# Mutating an antibody Fv against a Paenibacillus PepSY domain-containing protein

The target is a PepSY domain-containing protein from Paenibacillus.

Target sequence: MEKQAKISKEKSNALALEQVKGTVNQTELEDENGAIVYSVEITNNKKEVTEVKVDAVTGKIVKVEKADASDSDSNQAEDTETADE

Starting Fv, with each chain numbered sequentially: VH: EVQLQESGPGLVKPSETLSLTCTVSGFSLSSYSVSWVRQPPGKGLEWLGVMYPDGETDYNSVFKSRLTISKDNSKNQVSLKLSSVTAADTAVYYCARTLAGYGVFAYWGQGTLVTVSS VL: DIVLTQSPDSLAVSLGERATINCRASESLYDGLYDDLHWFQQKPGQPPKLLIYRASTRASGIPDRFSGSGSRTDFTLTISSLQAEDVAVYYCHQDLSYSDTFGGGTKVEIK

The predicted pose of the binder on its target:
Amino acid sequence: MEKQAKISKEKSNALALEQVKGTVNQTELEDENGAIVYSVEITNNKKEVTEVKVDAVTGKIVKVEKADASDSDSNQAEDTETADE
Amino acid sequence: EVQLQESGPGLVKPSETLSLTCTVSGFSLSSYSVSWVRQPPGKGLEWLGVMYPDGETDYNSVFKSRLTISKDNSKNQVSLKLSSVTAADTAVYYCARTLAGYGVFAYWGQGTLVTVSS
Amino acid sequence: DIVLTQSPDSLAVSLGERATINCRASESLYDGLYDDLHWFQQKPGQPPKLLIYRASTRASGIPDRFSGSGSRTDFTLTISSLQAEDVAVYYCHQDLSYSDTFGGGTKVEIK
């Protein structure tokens, strides 16, 4: 996957931070439906964790989603909220 | 669907403790902060405090000595207690959630009026 | 705490004319990338509704006649062509600090 990426991890973090306020916790390359993306995890000033999916070839923001996978009392919708306009 | 609903007694006697509950649905309290904001009749908005995903809190310094915010993740509830109330604490009380990825309040409950009266 | 001062306290504007509301912060709201200043609309008996966040970004579903501008300490909400449904109180809000604050509000009426 890394050899197919055209943007750096650092560039991906910078692009994600333009969408979501906070501090980057980690960034990992993933396969998202056949596309190679960086998954950038950001914690904001309200201690909320958001994942921003950045296309590793084009740098486009693919998805902005809530990082909530482990809470047993969660029955929330996992719909993407976008703040981009 | 994200929803927040405030509930509690509409009338509280002076010197007693105001106790409210915010019941949430469509999101997890382990993932989002919830803030309390109030509005005295005919006046502006006052931020009271926040319950963070990790269970910590921050309070408006004006209210800090009288204010406790707590939560129960399994019940989807955030609670507010304000002690030693006076008529000045008469207000509509709201709970609010942030817009995903931002600290701005995008989702609000309907609000509940609490009147402090003898 | 960061103090937000709105002006005017109220204004009356003819239908179809421009309304301009100002918010001044006691210190810069710049967080290193964005200005953390937000605008809300509130009608009687309703909770506040998010209009503009991060100084100039319209929230989803907000009409183009609403715009935000400014930076650092001086911010403006503009309604380019006032409509009847825009009669409300407008609040600015900051979340740069952990202690959120609101402006005192600006009541907009039809002249």
């Amino acid at each position: 996957m890394e050899k197919q990426a055209k943007i750096s991890k650092e560039k991906s973090n910078a692009l994600a931070l333009e969408q979501v306020k906070g501090t980057v916790n980690q960034t990992e390359l993933e396969d998202e439906n056949g596309a190679i993306v960086y998954s950038v995890e950001i914690t904001n000033n309200k201690k909320e964790v958001t994942e921003v999916k950045v296309d590793a070839v084009t740098g486009k923001i693919v998805k902005v989603e809530k990082a909530d996978a482990s809470d047993s009392d969660s029955n929330q919708a996992e719909d993407t909220e976008t703040a981009d306009e | 669907e994200v929803q927040l609903q405030e509930s509690g007694p509409g009338l509280v006697k002076p010197s007693e403790t105001l106790s409210l509950t915010c019941t949430v649905s469509g999101f997890s309290l382990s993932s989002y902060s919830v803030s309390w904001v109030r509005q005295p009749p005919g006046k502006g908005l006052e931020w009271l405090g926040v319950m963070y995903p990790d269970g910590e809190t921050d309070y408006n310094s004006v209210f800090k000595s009288r204010l406790t915010i707590s939560k129960d993740n399994s019940k989807n509830q955030v609670s507010l207690k304000l002690s030693s109330v006076t008529a000045a604490d008469t207000a509509v009380y709201y709970c609010a959630r942030t817009l995903a990825g931002y600290g701005v309040f995008a989702y609000w409950g309907q609000g509940t009026l609490v009147t402090v009266s003898s | 705490d960061i103090v937000l001062t709105q002006s005017p306290d109220s204004l009356a504007v003819s239908l179809g004319e421009r309304a301009t509301i100002n918010c001044r912060a006691s210190e810069s709201l710049y967080d290193g990338l964005y200005d953390d200043l937000h605008w809300f609309q509130q009608k009687p008996g309703q909770p506040p509704k998010l209009l503009i966040y991060r100084a100039s970004t319209r929230a989803s579903g907000i009409p183009d006649r609403f715009s935000g501008s400014g930076s650092r300490t001086d911010f403006t909400l503009t309604i380019s062509s006032l409509q009847a449904e825009d009669v409300a109180v407008y609040y600015c809000h900051q979340d740069l600090s952990y202690s959120d604050t609101f402006g005192g509000g600006t009541k907009v009426e039809i002249k």

All structures here are computed, and the effect of each mutation is inferred from those predictions rather than measured.

## VH Y32H + VL Y34E + VL R58K

This mutant replaces tyrosines in CDR-H1 and CDR-L1 and exchanges one basic residue for another in CDR-L2. The starting Fv has no reliable placement on the target, so the old residues have no contacts that can be assigned.

Predicted binding is reduced, and the starting Fv remains the working design. The mutant cannot be placed reliably either, which leaves the decline unexplained.

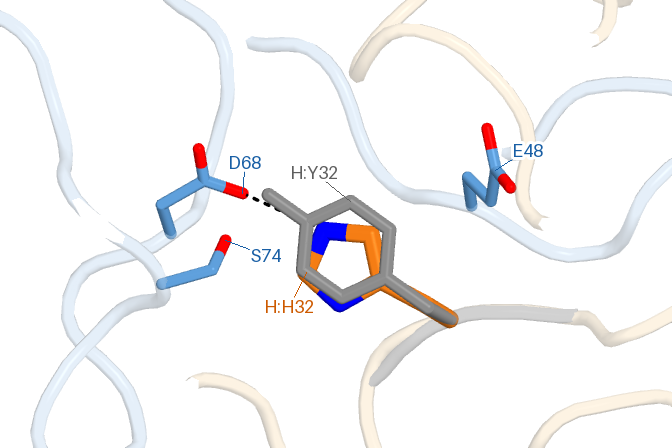
VH Y32H near target E48, D68 and S74, with the old binder laid onto the new pose, the old side chain gray, the new one orange and target residues blue. Here and below, any dashes link polar atoms that lie close in one sampled model; the text follows the consensus of the predictions, so the two can differ.

## VH G26W + VH F27Q + VH G101L

Glycines in CDR-H1 and CDR-H3 gain hydrophobic side chains, while a CDR-H1 phenylalanine becomes polar. None of the original residues has a known partner.

Predicted binding is essentially unchanged, and the mutations are not kept. VH L101 rests against target V64, VH Q27 grazes target E81, and VH W26 finds no consistent contact. Leucine against valine is a reasonable hydrophobic pairing, but the combination brings no net gain.

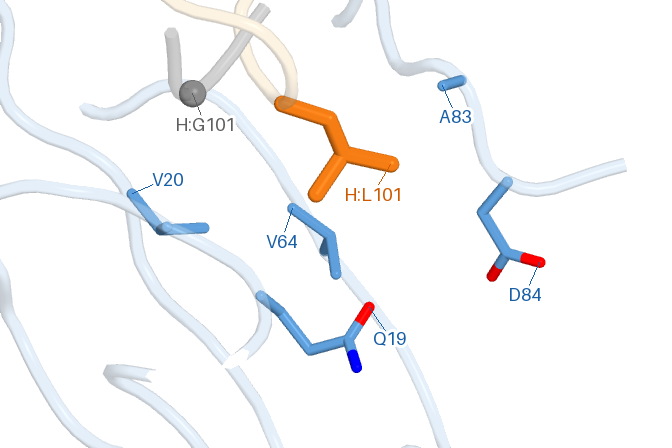
VH G101L with target Q19, V20 and V64, the old binder overlaid on the new pose.

## VH Y32F

This mutation removes the hydroxyl from a CDR-H1 tyrosine whose contacts are undefined, leaving the ring intact.

The mutant is predicted to bind about as tightly as the working design, which keeps its tyrosine. VH F32 lies against target K66. An aromatic ring can suit the aliphatic part of a lysine, but that contact seems insufficient to improve this Fv.

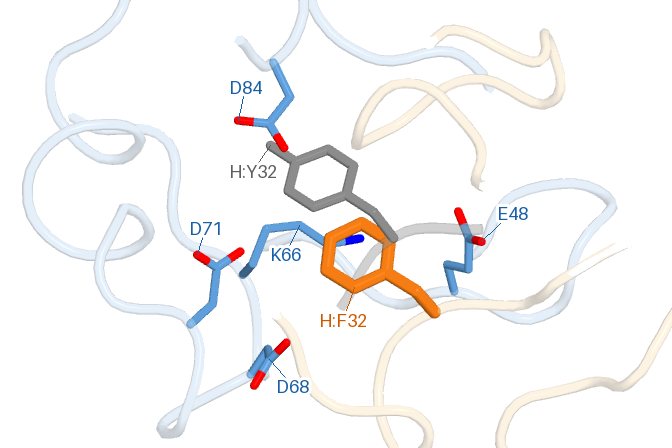
VH Y32F among target E48, K66 and D68.

## VL Y53R + VL T57W

A framework tyrosine becomes arginine and a CDR-L2 threonine becomes tryptophan. What the old residues touch is unknown.

There is no appreciable change in predicted binding, so neither mutation is retained. VL R53 only brushes target E81, and VL W57 has glancing contact with target E18, Q19 and E85. The added charge and bulk probably engage too little of the target to matter.

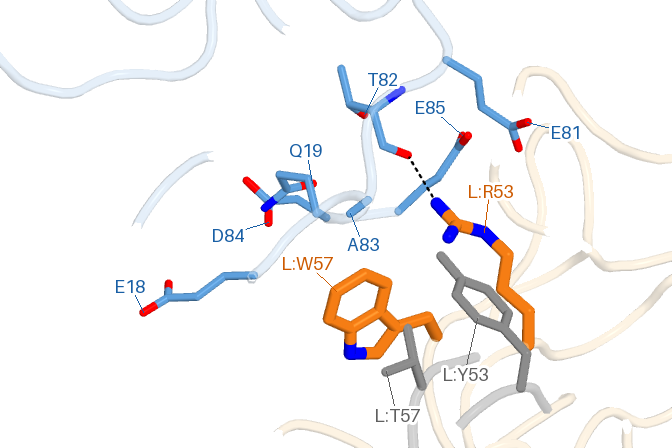
VL Y53R + VL T57W with target E18, Q19 and the stretch from E81 to E85.

## VH G26V + VH S33N

Both mutations enlarge small CDR-H1 residues that have no established contacts.

The mutant is predicted to bind more weakly and is dropped. Its position on the target is uncertain, so contacts offer no explanation. Valine might restrict a backbone shape that glycine allows, but its effect cannot be separated from that of the asparagine.

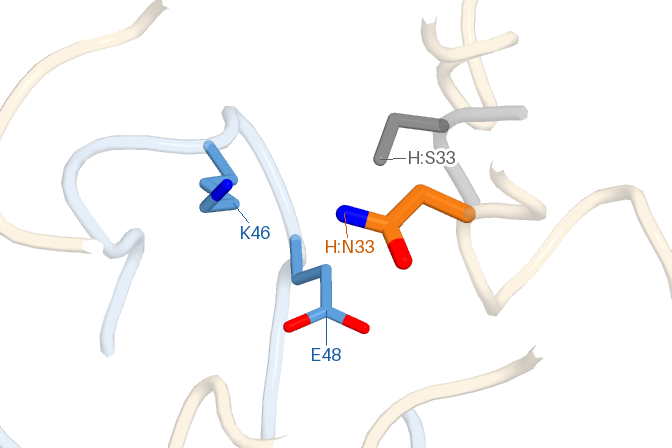
VH S33N beside target K46 and E48.

## VH Y32H + VH Y102F

Histidine replaces the CDR-H1 tyrosine, and a CDR-H3 tyrosine loses its hydroxyl. Neither original ring has a defined partner.

Predicted binding falls, and the working design stands. No dependable pose emerges. Both mutants containing VH Y32H fare worse, which casts suspicion on histidine there, although each carries other changes.

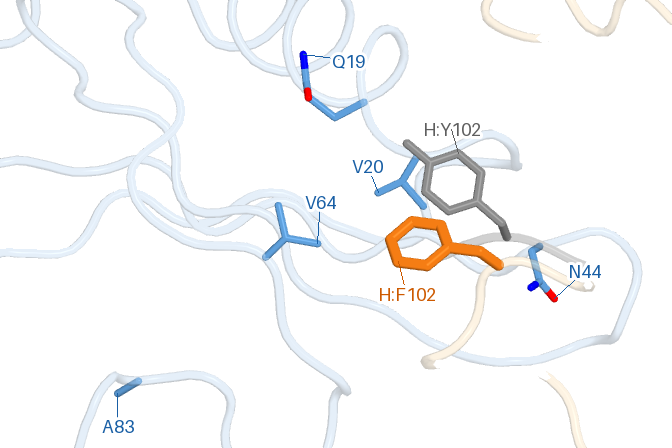
VH Y102F with target Q19, V20, N44 and V64.

## VH Y52D + VL Y53F

A CDR-H2 tyrosine gives way to a short acid, and the VL framework tyrosine becomes phenylalanine. Their starting contacts are unresolved.

Weaker binding is predicted, so both tyrosines stay. Losing the ring at VH 52 is the more drastic chemical change, but without a trustworthy pose neither mutation can be singled out.

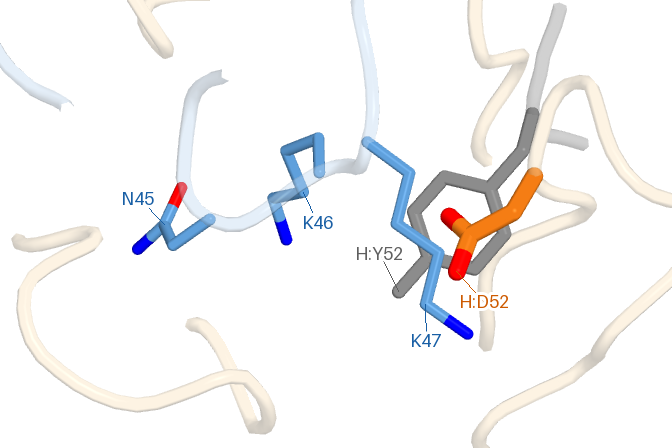
VH Y52D near target N45, K46 and K47.

## VH A100V + VL Y53W + VL D95K

This mutant adds bulk in CDR-H3 and the VL framework and reverses a charge in CDR-L3. Again, the old residues have no assignable partners.

Predicted binding is reduced, and all three mutations are discarded. The Fv still lacks a settled position, so it is unclear whether size or charge is responsible.

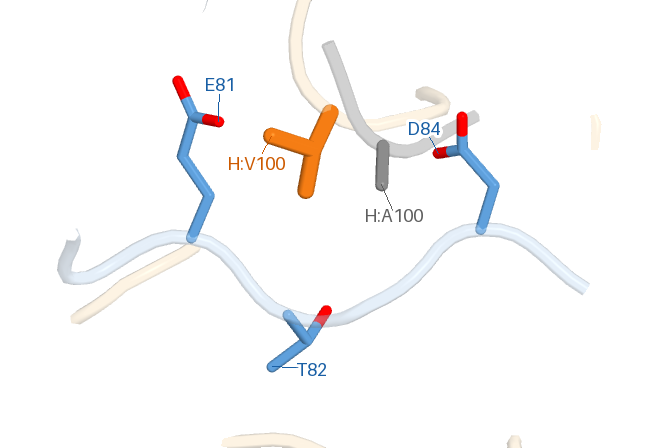
VH A100V with target E81, T82 and D84, the old binder superimposed on the new pose.

## VH S33R + VH Y52E

Opposite charges replace a CDR-H1 serine and a CDR-H2 tyrosine, both without known contacts.

This pair is predicted to bind more weakly than the working design and is set aside. The pose is too uncertain to show why. An acid at VH 52 has now appeared in two unfavorable mutants, though never alone.

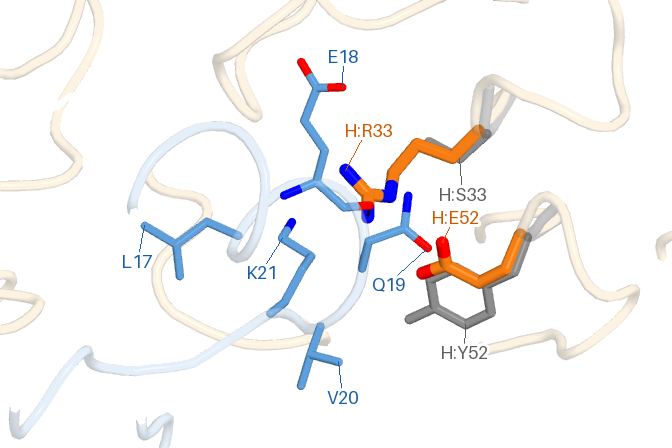
VH S33R + VH Y52E with target L17 through K21, the old binder laid onto the new pose.

## VH A100F + VH G101F + VL L96T

Adjacent small residues in CDR-H3 become phenylalanines, and a CDR-L3 leucine becomes threonine. The contacts of the original three are undetermined.

The mutant is predicted to bind far more tightly and becomes the working design, with all three mutations carried forward. VH F100 packs against target V64, E65, K66 and E81, and its backbone hydrogen-bonds to target K66. VH F101 also meets target V64, while VL T96 has no persistent contact.

The rings plausibly anchor CDR-H3 on the target strand by covering the valine and the aliphatic parts of its charged neighbors. The earlier mutants with VH V100 or VH L101 bring no gain, consistent with a need for larger or paired side chains. Those also carry other mutations, however, and no single change here can take the credit.

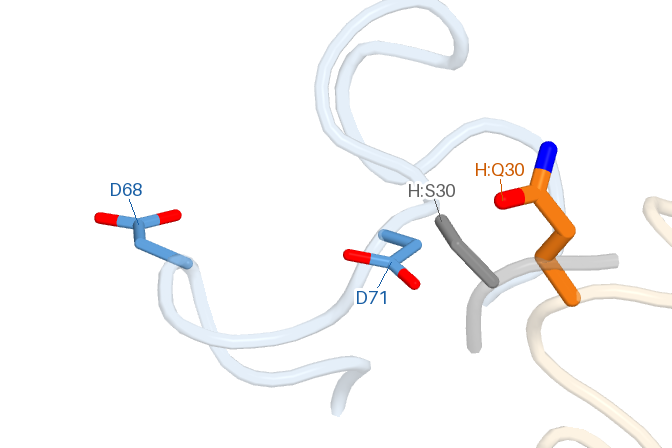
VH S30Q near target D68 and D71.



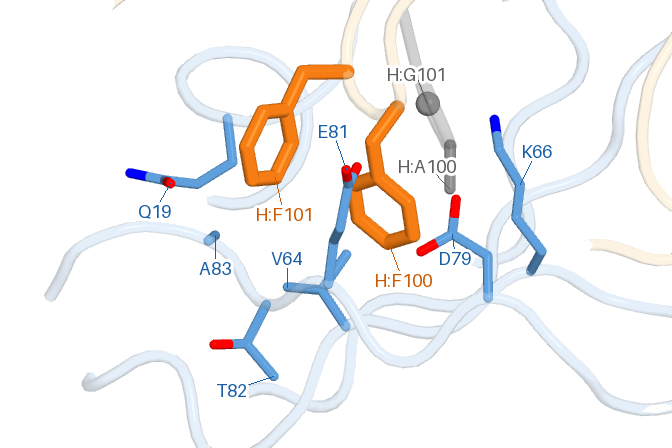
VH A100F + VH G101F with target Q19, V64, K66 and E81.

## VH Y32F alongside VH F100 and F101

In the working design, VH Y32 lies against target K66 and hydrogen-bonds to target D79. Phenylalanine keeps the ring and gives up the hydroxyl.

Predicted binding is improved, and the mutation joins the working design. VH F32 stays on target K66 and now packs against D79 without the hydrogen bond. That bond may not repay the cost of taking the hydroxyl out of water. The same mutation is neutral in the starting Fv, suggesting that it helps only once the surrounding interface is established.

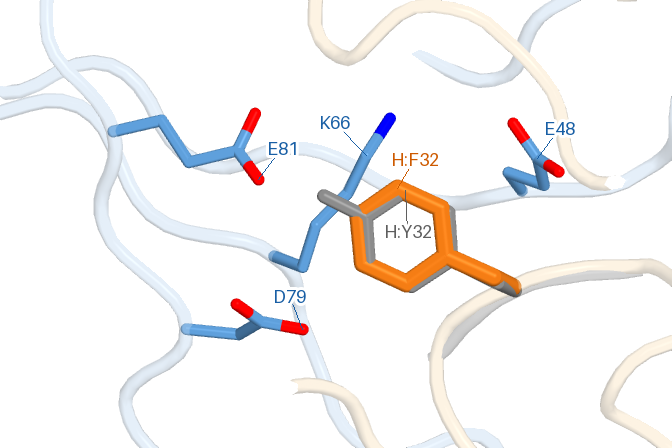
VH Y32F with target E48, K66, D79 and E81.

## VH F27Y

This mutation adds a hydroxyl to a CDR-H1 phenylalanine that makes only marginal contact with target D79.

Predicted binding drops sharply, and VH F27 is retained. The mutant no longer has a reliable pose. So faint a contact does not explain so large a loss; the ring may instead support the shape of CDR-H1 in a setting that tolerates a hydroxyl poorly. The earlier mutant containing VH F27Q shows no decline, but its parent has no settled pose to lose.

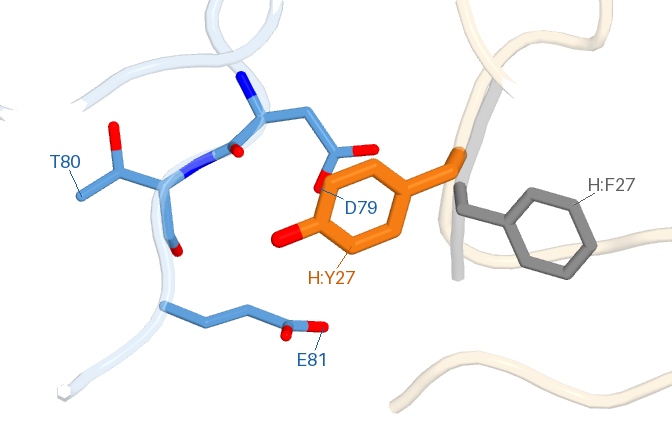
VH F27Y near target D79, T80 and E81, the mutant laid onto the earlier design's pose.

## VH G103N

Asparagine replaces a CDR-H3 glycine whose backbone hydrogen-bonds to target K46.

The mutant is predicted to bind more weakly, so the glycine stays. VH N103 contacts target K21 and hydrogen-bonds to target N45, but the backbone bond to K46 disappears, as does the salt bridge between VL D95 and target K46. The added side chain probably disturbs the arrangement around that lysine, costing more than the new contacts return.

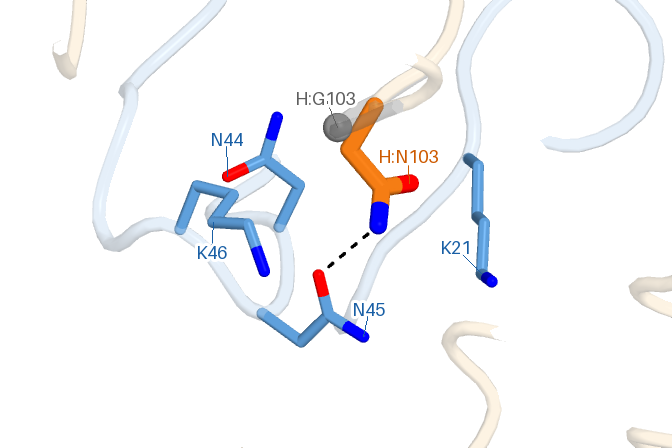
VH G103N among target K21, N44, N45 and K46.

## VL L33T + VL R54E

In CDR-L1, threonine replaces a leucine with no regular target contact. In CDR-L2, glutamate replaces an arginine that just reaches target K21.

Tighter binding is predicted, and both mutations are adopted. VL E54 packs against target K21 and forms a salt bridge with it, while VH F101 gains a backbone-to-backbone hydrogen bond with the same residue. VL T33 has no steady partner. Turning a like-charge encounter into an attraction is the likeliest explanation, although the mutations are not tested separately.

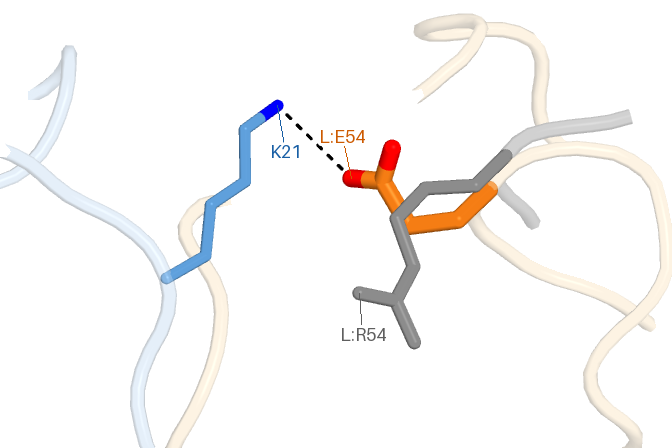
VL R54E beside target K21.

## The Fv with VH Y32F + A100F + G101F and VL L33T + R54E + L96T

This is the best design overall. It is predicted to bind far more tightly than the starting Fv, and its interface is modelled with moderate confidence. It keeps VH S30 in CDR-H1: VH S30Q, tried alone on the starting Fv just before the paired CDR-H3 phenylalanines, leaves predicted binding about the same, with no reliable pose for either residue to explain why.

Final sequence: VH: EVQLQESGPGLVKPSETLSLTCTVSGFSLSSFSVSWVRQPPGKGLEWLGVMYPDGETDYNSVFKSRLTISKDNSKNQVSLKLSSVTAADTAVYYCARTLFFYGVFAYWGQGTLVTVSS VL: DIVLTQSPDSLAVSLGERATINCRASESLYDGTYDDLHWFQQKPGQPPKLLIYEASTRASGIPDRFSGSGSRTDFTLTISSLQAEDVAVYYCHQDTSYSDTFGGGTKVEIK

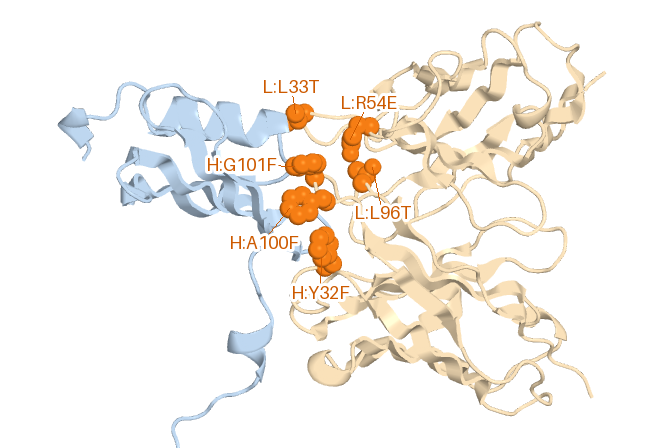
The whole final complex, with the target pale blue, the binder pale orange and side chains that differ from the start as orange spheres.

The predictions favor aromatic surface over the target strand from V64 to K66. VH F100 lies along it, VH F101 spans target V64, Q19 and V20, and VH F32 rests on target K66, where phenylalanine is preferred to tyrosine in the established interface.

They also favor acids around the target's lysines. VL D31, D36 and E54 form salt bridges with target K21, which is flanked by VL Y34 and VH Y102. VL D95 and D100 pair with target K46, against which VH Y52, T98 and F105 pack. Small hydroxyl residues supply hydrogen bonds: VH S33 and T98 to target E48, VH S30 to target D68, and VH S31 to the backbone of target A67. Most of these supporting contacts have not been tested individually.

The predictions argue against tyrosine at VH 27 and against replacing VH G103 with asparagine. Less directly, because the evidence comes from combined mutations, they discourage histidine at VH 32, an acid at VH 52, and a positive charge at VL 54 or VL 95, where the binder faces target K21 and K46.